# Fitting a minibinder to cysteine dioxygenase

How does a protein grip a surface rich in alanine, whose methyl side chains offer so little to hold? This site on a betaproteobacterial cysteine dioxygenase mixes such helical surface with charged side chains and loops. An 81-residue minibinder must cover the nonpolar parts while accommodating the charges.

Target sequence: MCLALETNNLTALTRAIDAAMALPPDRLPGAVQHALQASFADGNWLTPAQRQPDPQRYARHVLQADAQGRYTVVALVWQAGQFSPVHSHHTWCALTVVQGELQEHYYACDRQSLRATPLHWQPRAVGAGSSGTDGLDQVHRLGNAGAEMAISVHVYGVEAARVATGVNRVLALAS

Starting binder: DDDDRRVIVADEIIRNSKGEEYDLAVVYFVDDDGDRWLVVFLERINEDDFYFFLVLEVDDDYDLDDVKAEIQELINLKFRN

All structures and binding outcomes here are a computer model's predictions, not measurements. Each design mutates the template, meaning the best binder so far.

## Design 1

Problem: Binder D3 grazes target Q68, R6 hydrogen-bonds to the backbone of target D18 near the like-charged R70, and D23 rests against target R27. Should D3→L, R6→L and D23→E be avoided?

Solution: Not necessarily; predicted binding is about the same, and the template stays. L6 meets target A19 and A22. Binder D11 gains a salt bridge to target R27 while binder D31 loses its bridge to target R15, so gains and losses may cancel.

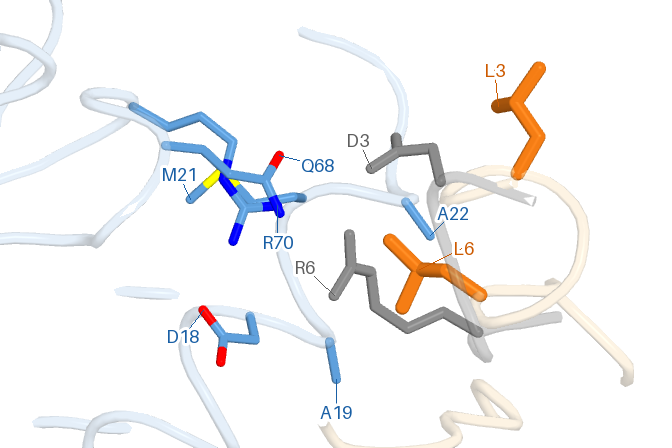
R6→L and D3→L near target D18, A19, A22 and Q68, with old side chains gray, new ones orange and target residues blue. These views use one predicted model apiece and draw its polar contacts as dashes; the description keeps to bonds found in a majority of the models.

## Design 2

Problem: Binder Y51 touches target H34 and Q37, and F53 covers target A16, A35 and A38. Do Y51→Q and F53→W make a weaker binder?

Solution: Yes, it is predicted to be weaker, and no reliable pose emerges. Losing a ring at 51 or adding bulk at 53 could be responsible.

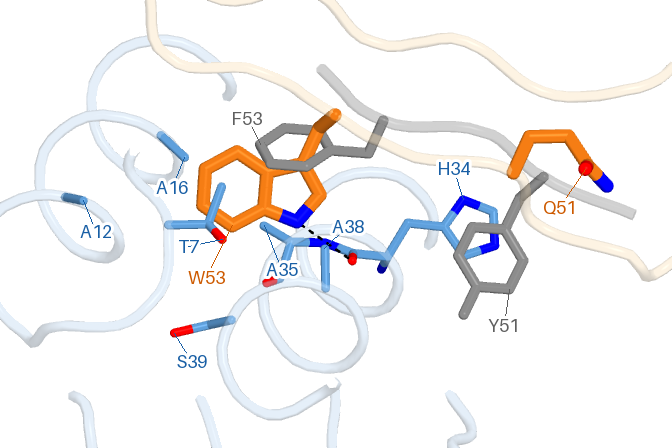
Y51→Q and F53→W near target A16, H34, A35 and A38.

## Design 3

Problem: Binder R6 bonds to target D18's backbone, while A25 and L54 brush target L23 and L3, respectively. Is my colleague right that R6→K, A25→G and L54→W weaken binding?

Solution: Yes, according to the prediction. The binder cannot be placed with confidence, so contacts offer no explanation, though glycine often destabilizes strands.

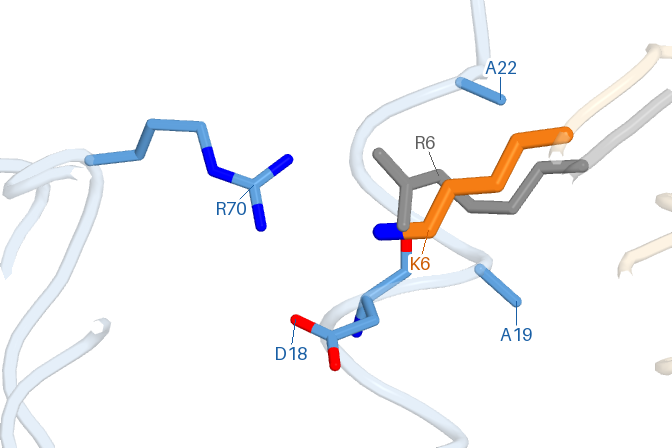
R6→K near target D18, A19, A22 and R70.

## Design 4

Problem: Binder F29, on strand 2, lies against target R15 and A19; D66, in the helix, has no lasting contact. What is the expected outcome of F29→L and D66→E?

Solution: Probably improved binding, and this becomes the template. L29 still touches target R15, binder D2 hydrogen-bonds to target Q68, and binder D11 pairs with target R27. A smaller nonpolar residue may seat the sheet better, but neither mutation is tested alone.

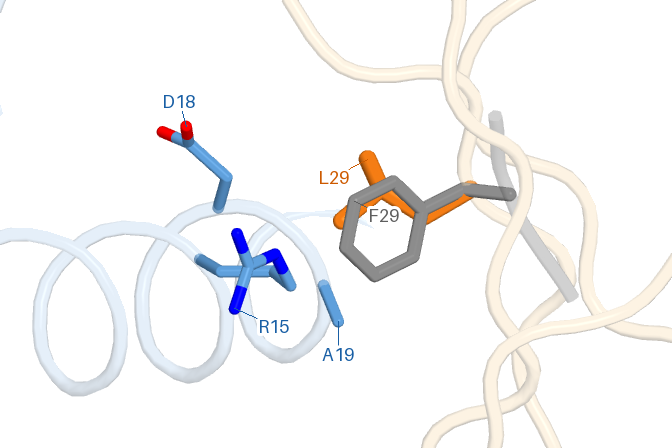
F29→L near target R15, D18 and A19.

## Design 5

Problem: On binder strand 4, Y51 touches target H34 and Q37, while F53 spans target C2, T7, A16, A35 and A38. Should Y51→F and F53→V be avoided?

Solution: No, predicted binding rises sharply, and both carry forward. F51 keeps tyrosine's partners and adds target C2; V53 touches target H34. Binder V39 and V55 now reach target A16 and R15, respectively, suggesting that less bulk lets the sheet settle closer.

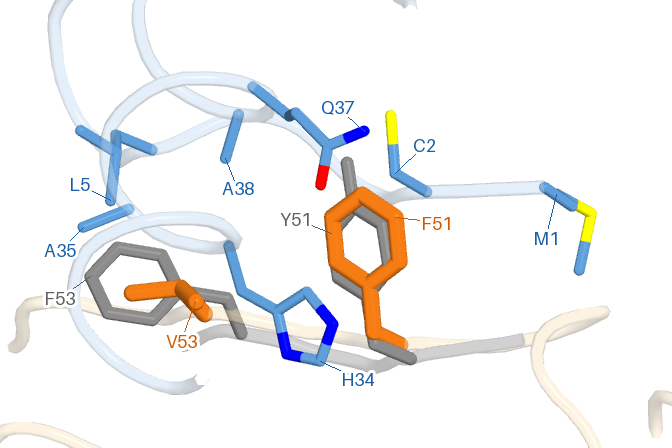
Y51→F and F53→V near target C2, H34, Q37 and A38.

## Design 6

Problem: Binder F51 contacts target C2, H34 and Q37, while L74, in the helix, has no regular target partner. Do F51→N and L74→S make a weaker binder?

Solution: Yes, modelled binding weakens. N51 retains only target H34, plausibly because a small amide cannot cover what a ring does. S74 might also unsettle the fold.

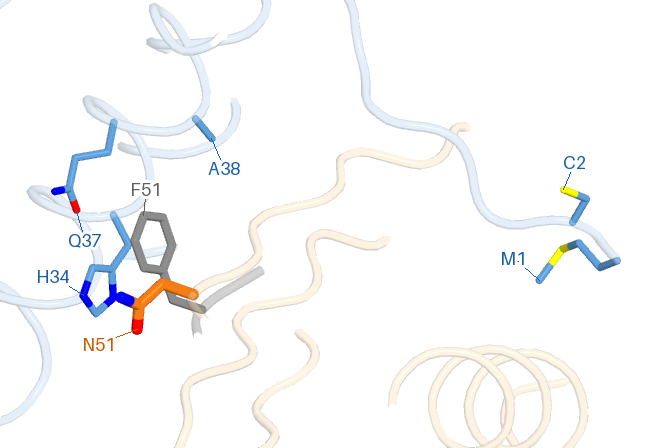
F51→N near target C2, H34 and Q37.

## Design 7

Problem: Binder L29 leans on target R15, and V53 on target H34. My colleague thinks the variant with L29→Y and V53→Q binds more poorly than the template. Is that true?

Solution: Yes, predicted binding is far poorer. Y29 touches target R15, D18 and A19, even hydrogen-bonding to D18, and Q53 meets target A35. However, binder V39 and V55 lose target A16 and R15. The larger, more polar residues may prop the sheet away.

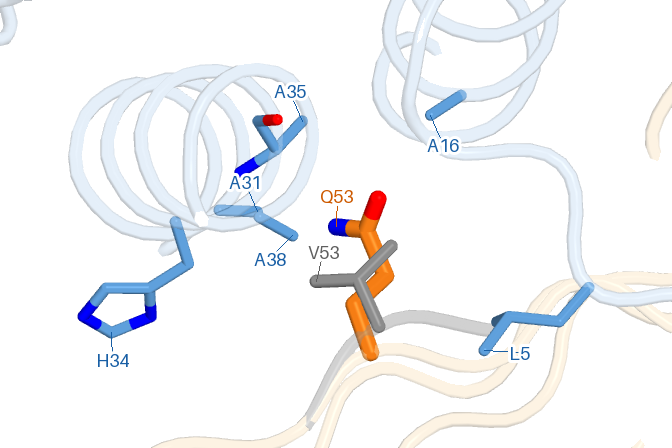
V53→Q near target A16, H34, A35 and A38.

## Design 8

Problem: Binder R6 forms a salt bridge with target D18 but sits near target R70. Binder D48 has no stable contact, and E57 skims target E6. What outcome is expected from R6→A, D48→S and E57→K?

Solution: Probably stronger binding, giving a new template. A6 only grazes target D18 and A22, S48 makes a backbone hydrogen bond with target H34, and K57 has no steady partner. That bond, or relief of repulsion between the arginines, may outweigh the lost bridge.

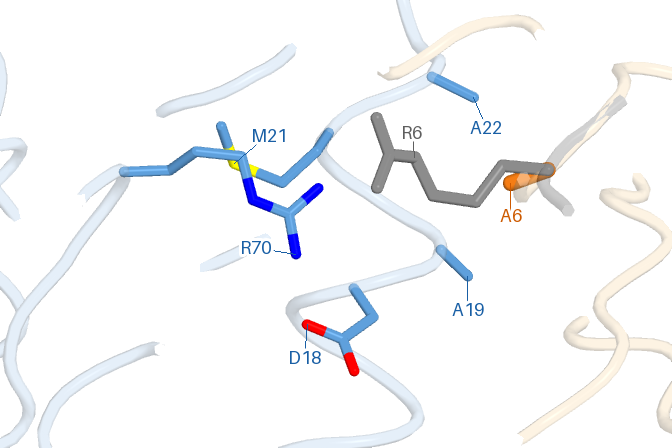
R6→A near target D18, A22 and R70.

## Design 9

Problem: Binder D31 forms a salt bridge with target R15, and S48 bonds to target H34. Should D31→E and S48→H be avoided?

Solution: Yes, computed binding drops steeply. Both interactions vanish and the pose shifts: binder Y28 meets target A19, A22 and L23, while binder I8 and D11 lose their partners. The shorter residues may help hold the original alignment.

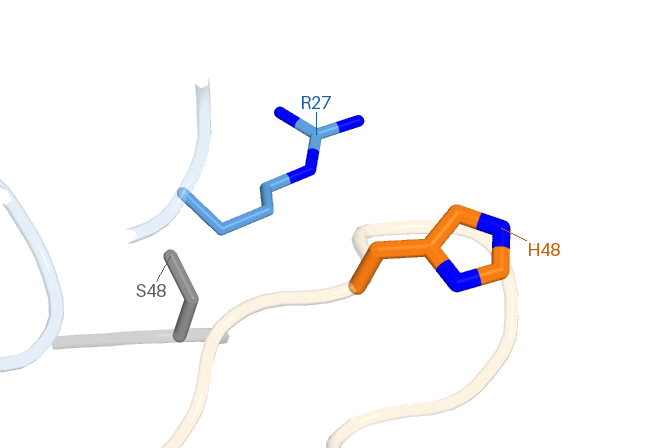
S48→H near target R27, with the old binder overlaid on the new pose.

## Design 10

Problem: Binder loop residues D1 and N46 make no lasting target contact. Do D1→S and N46→A make a weaker binder?

Solution: No, predicted binding is essentially unchanged, and the template stays. S1 merely brushes target M21 and A46 remains unengaged, so both positions seem peripheral.

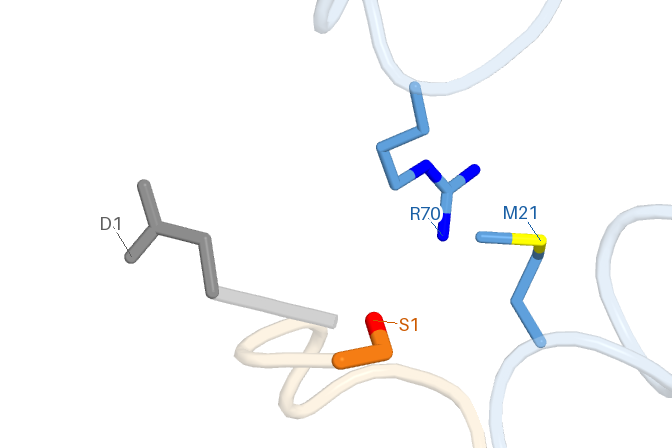
D1→S near target M21 and R70, with the old binder overlaid on the new pose.

## Design 11

Problem: Binder D2 and D3 lack steady contacts, and F50 grazes target M1. My colleague expects D2→S, D3→V and F50→E to weaken binding. Do you agree?

Solution: No, predicted binding strengthens, and this becomes the template. Of the new residues, only V3 even skims the target, at Q68. Binder L29 trades target R15 for A19, while binder D31 and W37 gain packing against target R15 and T11, respectively. The benefit may be indirect; the mutated residues' contacts do not explain it.

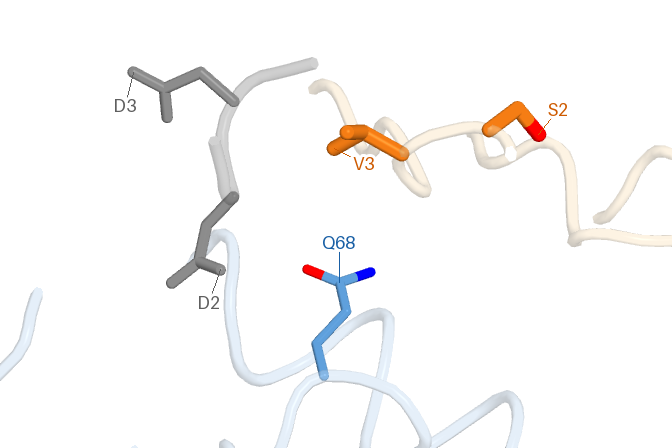
D2→S and D3→V near target Q68, with the old binder overlaid on the new pose.

## Design 12

Problem: Binder W37, on strand 3, covers target E6, T11 and R15; binder R44 and D59 have no stable target partners. What is the expected outcome of W37→Y, R44→S and D59→P?

Solution: Probably diminished binding. Y37 hydrogen-bonds to target R15 but gives up E6 and T11, and binder V53 and L54 lose target A38 and L5. Tryptophan's broader ring may matter, although the other mutations could contribute.

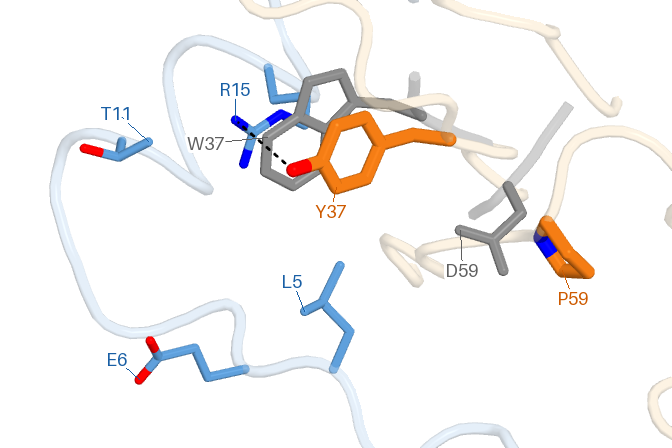
W37→Y and D59→P near target L5, E6, T11 and R15.

## Design 13

Problem: Binder V3 brushes target Q68, I13 has no lasting contact, and W37 spans target E6, T11 and R15. Should V3→I, I13→T and W37→Y be avoided?

Solution: Yes, predicted binding drops. Y37 again holds only target R15. The same loss alongside different mutations points toward position 37, without isolating it.

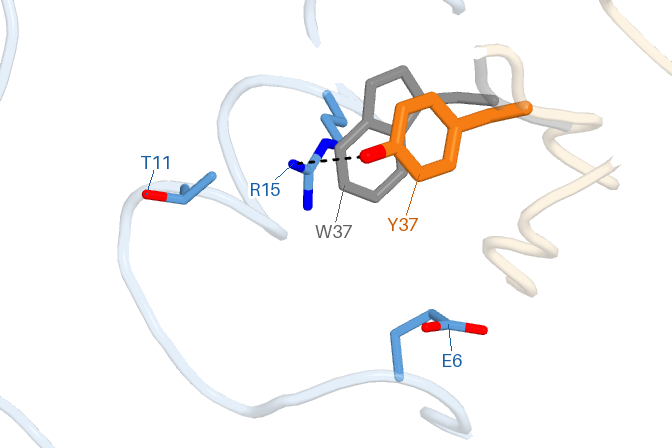
W37→Y near target E6, T11 and R15.

## Design 14

Problem: Binder V3 skims target Q68, L29 rests on target D18 and A19, and binder R80 is unengaged. Do V3→S, L29→Q and R80→K make a weaker binder?

Solution: Yes, modelled binding is weaker. Q29 keeps only target A19, and binder V55 loses its backbone hydrogen bond to target E6. An amide probably suits alanine's methyl less well than leucine does.

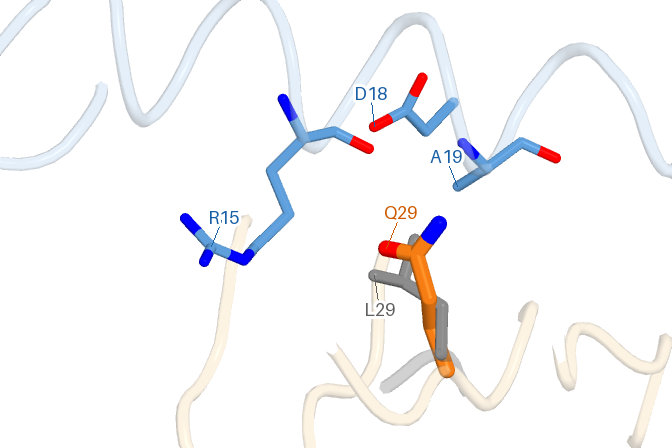
L29→Q near target R15, D18 and A19.

## Design 15

Problem: Binder L56 nestles against target L3 and L5, and E66 touches target M1. Is my colleague right that the variant with L56→I and E66→D binds more poorly?

Solution: Yes, the prediction agrees. Neither new residue keeps a steady contact. Isoleucine branches nearer the backbone and aspartate is shorter, so both may fail to reach the target's N-terminal loop.

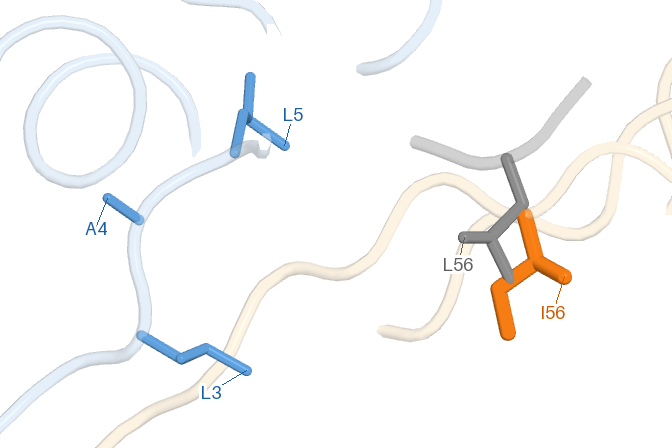
L56→I near target L3, A4 and L5.

## What this target wants

Design 11 is the best overall, with a confidently modelled interface and far better predicted binding than the start. It carries D2→S, D3→V, R6→A, F29→L, D48→S, F50→E, Y51→F, F53→V, E57→K and D66→E.

Final binder: DSVDRAVIVADEIIRNSKGEEYDLAVVYLVDDDGDRWLVVFLERINESDEFFVLVLKVDDDYDLDEVKAEIQELINLKFRN

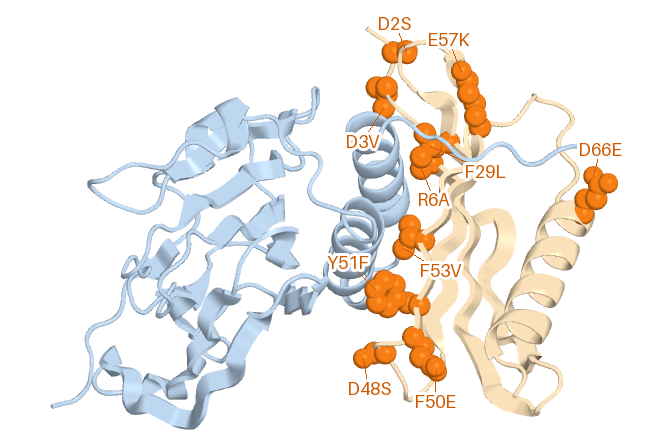
The final complex, with the target pale blue, the binder pale orange and mutated side chains as orange spheres.

The predictions favor a sheet that lays compact nonpolar residues (binder V27, L29, V39, V53 and V55) over the target's alanines. Aromatic rings extend the cover: W37 on target T11 and R15, F41 around target L23, and F51 on target H34 and Q37. Binder D11 and D31 pair with target R27 and R15, and binder S48 bonds to target H34. Binder V55 and K57 hold the target's N-terminal backbone, while L56 covers target L3 and L5.

Because the mutations come in groups, individual preferences remain inferences. The predictions favor avoiding bulky or polar residues at binder positions 29 and 53, amides at 51, a smaller ring at 37, and even conservative-looking swaps at 31 and 56.